# Side-chain changes in a minibinder against a hemerythrin-like protein

The starting design is a 74-residue, three-helix minibinder that sits against a largely helical surface of a hemerythrin-like domain-containing protein from the Cyanobacteriota/Melainabacteria group. All structures and binding outcomes here are predictions, with no affinity measurements behind them.

Target sequence: MGENAQGDAHVVDMLRADHGQIRELLSRLEMADKAEQDRVLADLFLDLRIFSVLEQQFFYPSLSPIVDEKQILELGKELYFMLTLMLELESTYASEEPLQTTLAQLRVCFDQHVTKDEGLFKQMERWAVDCRSQLSIVADKMEVYRVELKQKLCRNFKAQCQNSFAPPALVHRRCA

Starting design: SSSKIAKIFLSILFAMIEILETMGGISSEFRKILIELLKEARGKSPDELEEFGKDLEKKNPELYKKIVEFADRL

Predicted starting complex, target first:
């Protein structure tokens, strides 16, 4: 439909939805019992990984005309740092050790990152009026890649398990 | 320029995470090497990442080449 006046809003709405979903998963993990932790960790890893790739490969590069390259590099480094905390969280879970310390670190890092993303959304408002079609193309590419990446990660998970059934939470998040 | 090198190496770090998450066929030795590199790079500034990447390429060019080849498949 011709809601073209909000072309930049589509990218922003997409990323805000990702922010909300990841925050929800972090909160559920903080309160989850052991059986629920397995499902929530799988969902968190999938969503955080997809989010990080979309920002690193599509969103941040699209901002190069209006954002300093060193700032973009720092944001990418934050995504990298969050992914290393996620790997540590999975290792801690596999070792049956308490998750609280690593999870608290991840929550702080993610909340700070969301705040920085919101600052970028504000910077985009004036620029996006002039560049709506370009941002719409970026949003379309992100949507296509999200589907492809989710399918790739779901296939790799099944291959690693060999005889496994997909966890219900992963299937619920539309792996198929 | 130094920003370009740091950006390339950051992309390589993302690729290392993907290798660890998706590959069942890598040797335990290679897996340990990747985990060690990821831990060492954690917390480095962009300038320090550039130096880390240059040092890795110099000290272990075959490892660097393999990682870059995987990253090019993104």
């Amino acid at each position: 439909m011709g809601e073209n006046a909000q072309g930049d809003a589509h990218v922003v709405d997409m990323l805000r939805a990702d922010h909300g979903q990841i925050r929800e998963l972090l909160s559920r993990l903080e309160m989850a019992d052991k059986a629920e932790q397995d499902r929530v960790l799988a969902d968190l890893f999938l969503d955080l990984r997809i989010f990080s790739v979309l920002e690193q490969q599509f969103f941040y590069p699209s901002l190069s005309p209006i954002v300093d390259e060193k700032q973009i590099l720092e944001l990418g480094k934050e995504l990298y740092f969050m992914l290393t905390l996620m790997l540590e969280l999975e290792s801690t879970y596999a070792s049956e050790e308490p998750l609280q310390t690593t999870l608290a670190q991840l929550r702080v890092c993610f909340d700070q990152h969301v705040t920085k993303d919101e600052g970028l959304f504000k910077q985009m408002e004036r620029w996006a009026v002039d560049c709506r079609s370009q941002l719409s193309i970026v949003a379309d590419k992100m949507e296509v890649y999200r589907v492809e990446l989710k399918q790739k990660l779901c296939r790799n998970f099944k291959a690693q398990c060999q005889n496994s059934f997909a966890p219900p939470a992963l299937v619920h998040r539309r792996c198929a | 320029s130094s920003s370009k090198i740091a950006k390339i190496f950051l992309s390589i770090l993302f690729a290392m995470i993907e290798i660890l998450e998706t590959m069942g066929g890598i040797s335990s030795e290679f897996r340990k090497i990747l985990i060690e590199l990821l831990k060492e790079a954690r917390g480095k500034s962009p300038d320090e990442l550039e130096e880390f990447g240059k040092d890795l390429e110099k000290k272990n060019p075959e490892l660097y080449k393999k990682i870059v080849e995987f990253a090019d498949r993104l």

Binder helix 1 lays Leu10, Leu13, Phe14 and Ile17 around target Tyr80, while its Glu18 and Glu21 pair with target Arg49. Helix 2 brings Leu38 to the same tyrosine and Arg42 to target Phe81, Thr84 and Glu88. Pro46 and Leu49 of helix 3 rest against target Lys77. Every change below is made in the binder, and each variant is built on and compared with the best design so far.

## Leu10→Tyr, Leu13→Phe and Glu21→Lys

With Leu10→Tyr, Leu13→Phe and Glu21→Lys in helix 1, predicted affinity is far lower. Both leucines touch target Tyr80 and Glu21 pairs with target Arg49, but the variant has no reliable placement. Crowding by the rings and repulsion between lysine and arginine are both possible causes.

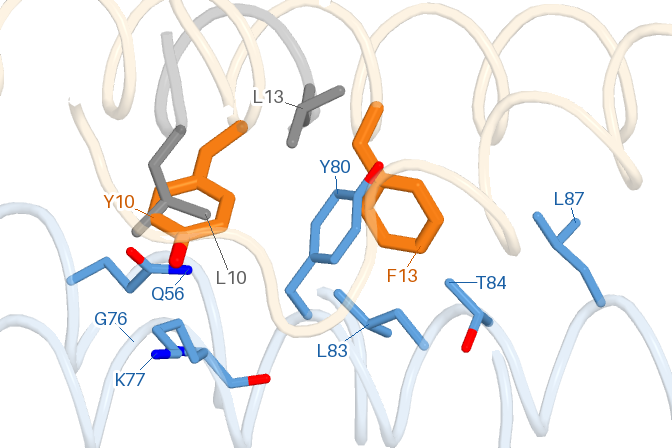
Leu10→Tyr and Leu13→Phe near target Gly76, Lys77 and Tyr80, with old side chains in gray, new ones in orange and target residues in blue. Only one of the repeated predictions is pictured each time, with dashes for its possible hydrogen bonds; the discussion ignores those that don't recur across predictions.

## Leu10→Tyr

Leu10→Tyr alone is predicted to diminish binding greatly, and again the binder cannot be placed with confidence. Leucine fits against target Gly76, Lys77 and Tyr80. Because glycine has no side chain, the helices can approach closely here, probably leaving too little room for a tyrosine ring.

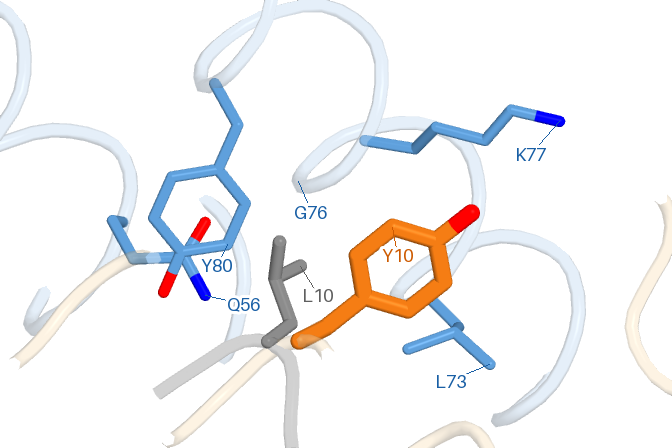
Leu10→Tyr beside target Gly76, Lys77 and Tyr80.

## Pro46→Ile

The Pro46→Ile variant is predicted to bind more tightly. Isoleucine in helix 3 touches the same target residues as proline, Leu73, Glu74 and Lys77, and binder Lys7 gains a contact with target Leu73. The branched side chain may cover the leucine and the nonpolar stems of the charged residues more fully. This variant becomes the best design so far.

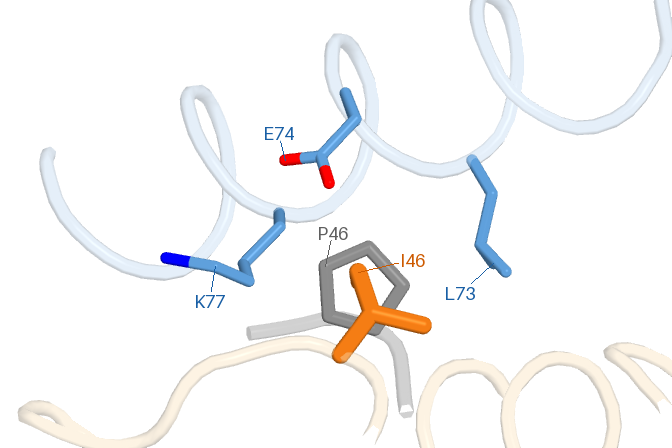
Pro46→Ile with target Leu73, Glu74 and Lys77.

## Leu13→Ala

Computed binding goes down sharply with Leu13→Ala. Alanine still touches target Tyr80, but binder Leu10 loses that ring and binder Phe14 loses target Gly76. Leu13 may therefore support the packing of its helix 1 neighbours.

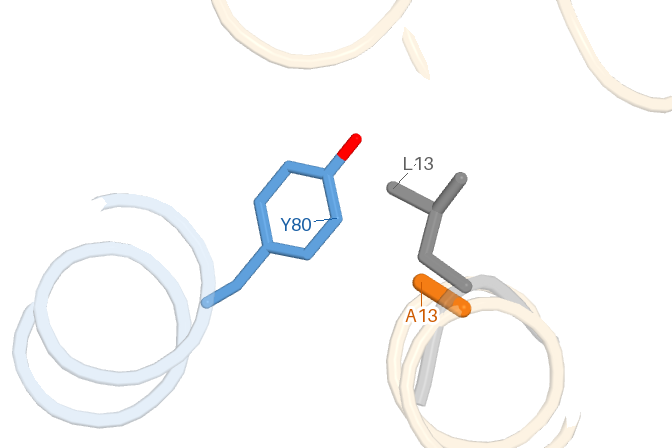
Leu13→Ala beside target Tyr80.

## Leu13→Val

Leu13→Val also gives a much lower predicted affinity. Valine keeps the contact with target Tyr80, and binder Arg42 gains a backbone hydrogen bond to it, yet binder Leu10 again loses the ring. Nonpolar character alone seems insufficient without leucine's shape.

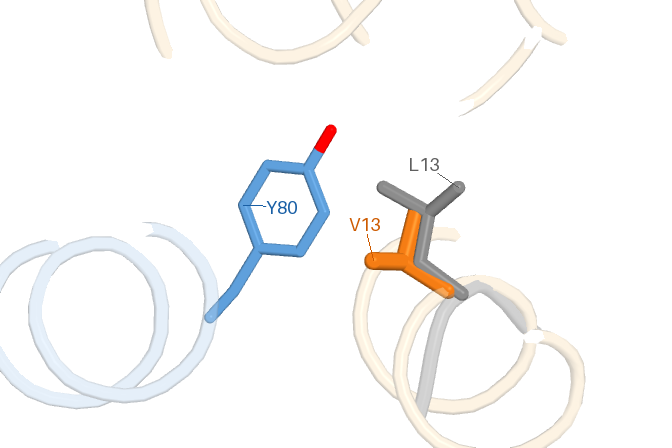
Leu13→Val beside target Tyr80.

## Lys7→Arg, Phe14→His and Leu37→Phe

Together, Lys7→Arg, Phe14→His and Leu37→Phe are predicted to bind far more weakly. Arg7 keeps lysine's contacts with target Glu69 and Leu73, and position 37 makes no lasting target contact in either form. His14 hydrogen-bonds to the backbone of target Gly76 but loses target Leu83. A polar ring may suit this nonpolar patch poorly, although its effect is not isolated.

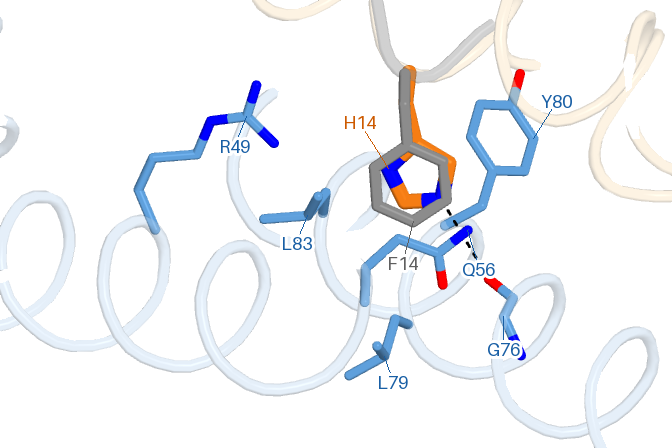
Phe14→His among target Gln56, Gly76, Leu79, Tyr80 and Leu83.

## Ser3→Gly

Ser3→Gly leaves predicted affinity essentially unchanged. Both residues only graze target Glu69 and Leu73 from the start of helix 1, so there is probably little to lose. Binder Glu21 also comes near the like-charged target Glu90. Serine stays.

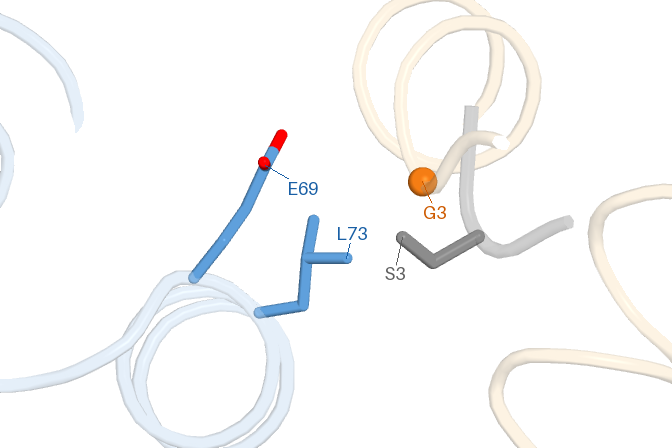
Ser3→Gly near target Glu69 and Leu73.

## Phe14→Met, Ala41→Thr and Arg42→Lys

Predicted affinity decreases steeply with Phe14→Met, Ala41→Thr and Arg42→Lys. Methionine retains target Tyr80 and Leu83 but gives up Gln56, Gly76 and Leu79. In helix 2, Thr41 adds a hydrogen bond to target Tyr80, and Lys42 preserves the salt bridge to target Glu88. Binder Lys7 loses its salt bridge to target Glu69, and binder Lys44 its backbone hydrogen bond to target Lys77. Reduced packing at position 14 is one plausible contributor.

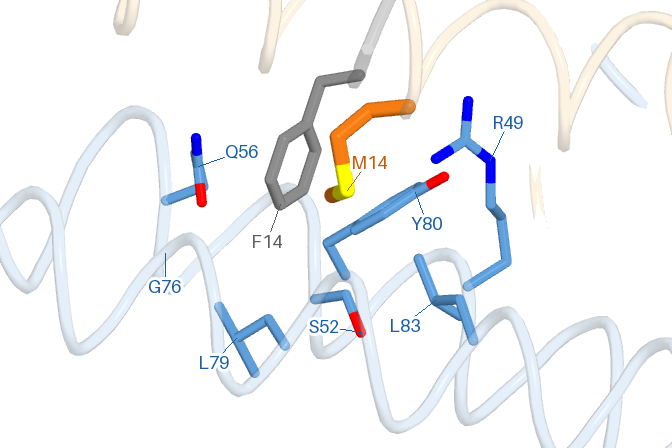
Phe14→Met with target Gln56, Gly76, Leu79, Tyr80 and Leu83.

## Phe14→Tyr

Phe14→Tyr is predicted to diminish binding. Tyrosine still lies against target Gln56, Tyr80 and Leu83 and forms hydrogen bonds, including one to the backbone of target Gly76, but it loses target Leu79. The new bonds may not repay the disturbed packing and the cost of taking a hydroxyl out of water.

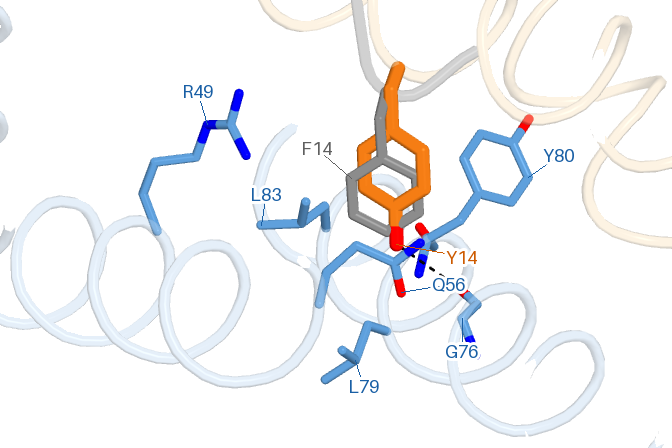
Phe14→Tyr among target Gln56, Gly76, Leu79, Tyr80 and Leu83.

## Glu21→Leu, Leu37→Val and Leu38→Ile

With Glu21→Leu, Leu37→Val and Leu38→Ile, computed binding goes up. Leu21 in helix 1 trades the salt bridge to target Arg49 for packing against Arg49, Met86 and Leu87. In helix 2, Val37 just brushes target Tyr80, while Ile38 keeps the backbone hydrogen bond to it and moves its packing to target Thr84 and Leu87.

Binder Leu20 also reaches target Leu87, and target Lys152 exchanges a salt bridge with binder Glu18 for a backbone hydrogen bond with binder Leu74. A larger hydrophobic cluster around target Leu87 could explain the gain, but no single change can be credited. All three are carried forward in the best design so far.

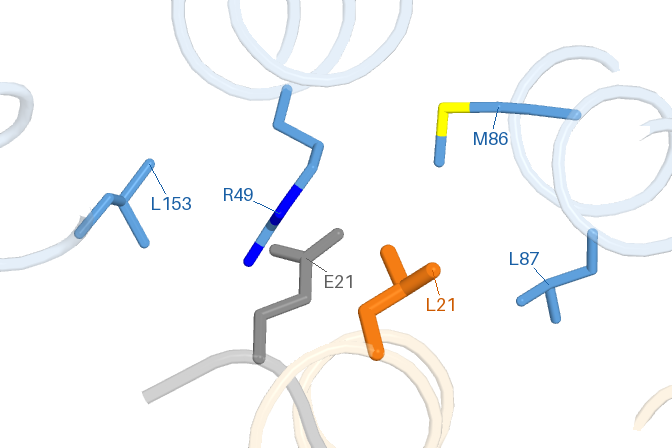
Glu21→Leu beside target Arg49, Met86 and Leu87.

## Asp47→Glu

Computed binding holds about level with Asp47→Glu. Neither acid makes a persistent target contact from this helix 3 position, consistent with an extra methylene mattering little. Aspartate is retained.

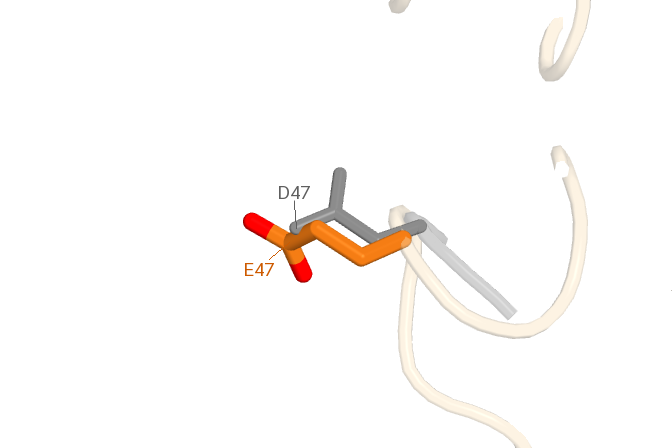
Asp47→Glu, with no target residue close enough to be drawn.

## Phe14→Met, Arg42→Lys and Lys44→Met

The variant carrying Phe14→Met, Arg42→Lys and Lys44→Met is predicted to bind much more weakly. Met14 touches target Ser52, Gln56 and Leu83 but loses Leu79 and Tyr80. Lys42 keeps the salt bridge to target Glu88 without arginine's hydrogen bond to target Thr84. In the loop, Met44 lacks the backbone hydrogen bond to target Lys77. Any of these losses could contribute.

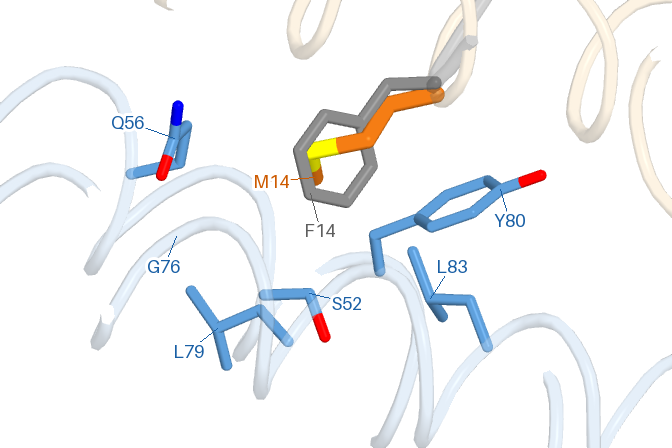
Phe14→Met with target Ser52, Gln56, Leu79, Tyr80 and Leu83.

## Leu10→Ala, Glu18→Met and Arg42→Leu

Combining Leu10→Ala, Glu18→Met and Arg42→Leu makes predicted affinity far lower. Ala10 loses target Gly76, Lys77 and Tyr80, and Met18 touches target Val53 instead of pairing with Arg49. Leu42 lies against target Lys77, Tyr80 and Phe81, with no bonds to Thr84 or Glu88. The binder shifts, taking Phe14 off target Leu79 and Leu83, perhaps because several anchors go at once.

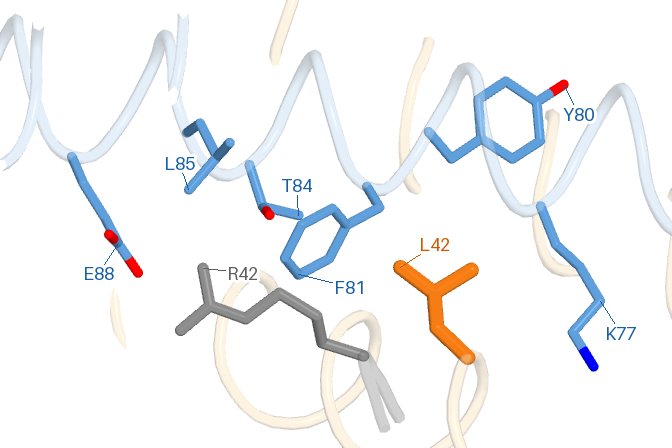
Arg42→Leu near target Lys77, Tyr80, Phe81, Thr84 and Glu88.

## Leu13→Phe

On its own, Leu13→Phe sends computed binding sharply down. Phenylalanine touches target Tyr80, but binder Leu10 loses that contact, as it does with alanine or valine at position 13. Since larger and smaller residues share this effect, the site appears to depend on a close match of shape.

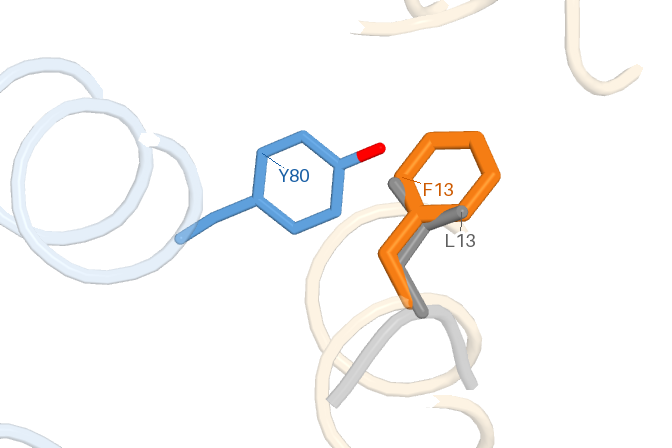
Leu13→Phe beside target Tyr80.

## Ile12→Leu, Gly24→Ala and Arg42→Pro

Ile12→Leu, Gly24→Ala and Arg42→Pro together are predicted to diminish binding severely. Position 12 stays clear of the target, and Ala24 loses the loop's faint contacts with target Gln160 and Phe165. Pro42 touches target Tyr80, Phe81 and Thr84 but has none of arginine's polar bonds, and may strain helix 2. Binder Leu10 and Ile38 also lose target Tyr80 and Leu87, respectively. The individual effects cannot be separated.

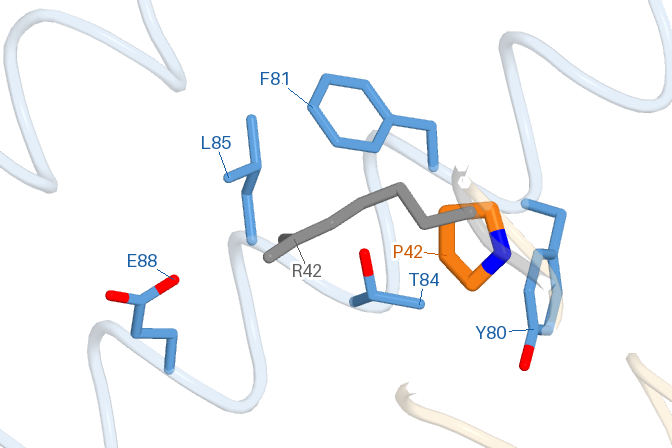
Arg42→Pro near target Tyr80, Phe81, Thr84 and Glu88.

## Leu49→Glu

Predicted affinity decreases greatly with Leu49→Glu. Leucine in helix 3 rests against target Lys77, whereas the glutamate variant has no dependable docked structure. Although an acid could pair with lysine, this position probably needs nonpolar packing against the lysine's stem or within the binder itself.

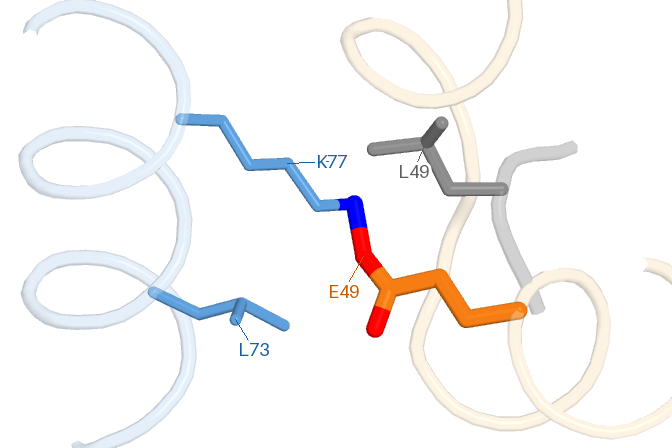
Leu49→Glu near target Leu73 and Lys77.

## Arg42→Ile

Arg42→Ile is predicted to bind far more weakly. Isoleucine contacts target Lys77, Tyr80 and Phe81 but loses the hydrogen bond to Thr84 and the salt bridge to Glu88. The binder shifts, and Phe14 leaves target Gln56, Leu79 and Leu83. New salt bridges from binder Arg31 and Lys39, to target Glu90 and Glu88 respectively, do not appear to compensate. Arginine may help hold the whole interface in register.

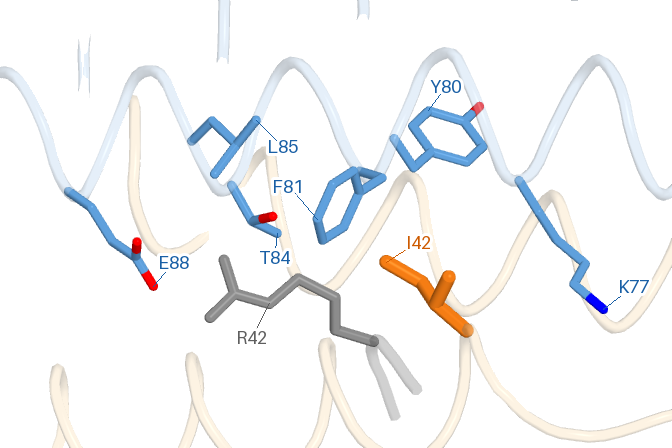
Arg42→Ile near target Lys77, Tyr80, Phe81, Thr84 and Glu88.

## Arg42→Tyr

For Arg42→Tyr, predicted affinity is much lower. Tyrosine keeps only the contact with target Phe81, and binder Ile38 loses target Leu87. Binder Lys39 takes over the pairing with target Glu88, and binder Asp47 pairs with target Lys70. Supplying charge from elsewhere seems not to replace arginine's combined packing and polar bonds.

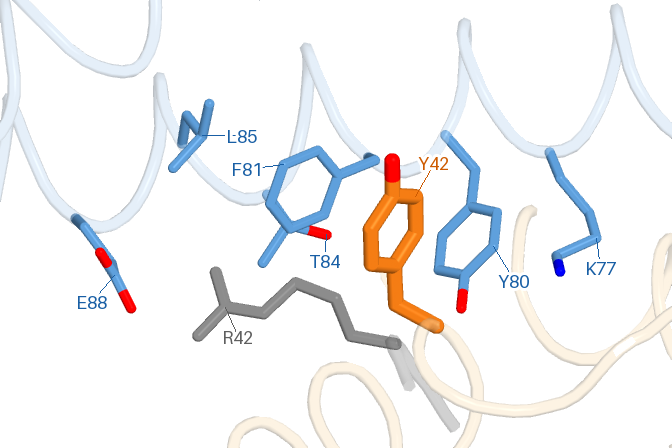
Arg42→Tyr near target Phe81, Thr84 and Glu88.

## The final design and what the target favors

The best design overall carries Glu21→Leu, Leu37→Val, Leu38→Ile and Pro46→Ile. It is predicted to bind much more tightly than the starting design, with a confidently modelled interface.

Final design: SSSKIAKIFLSILFAMIEILLTMGGISSEFRKILIEVIKEARGKSIDELEEFGKDLEKKNPELYKKIVEFADRL

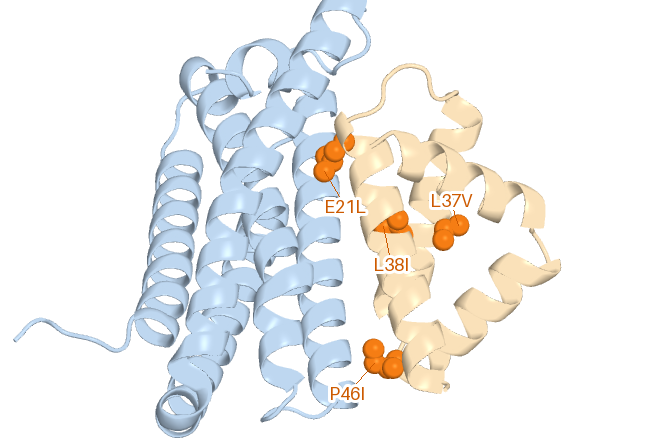
The final complex, with the target in pale blue, the binder in pale orange and side chains that differ from the start as orange spheres.

The predictions favor a closely fitted nonpolar face around target Tyr80, made of binder Leu10, Leu13, Phe14 and Ile17. Leucine is preferred at positions 10 and 13, and at 14 an unsubstituted aromatic ring that reaches target Leu79 and Leu83. On one flank, they favor aliphatic residues around target Leu87, with binder Leu21 and Ile38 supported only as part of a set with Val37. On the other, binder Ile46 and Leu49 pack against target Lys77. Position 42 favors arginine, which spans target Phe81, Thr84 and Glu88.

The changes to avoid, on these predictions, are a bulky ring at binder position 10, a different size at 13, an added hydroxyl at 14, an uncharged residue at 42 and an acid at 49.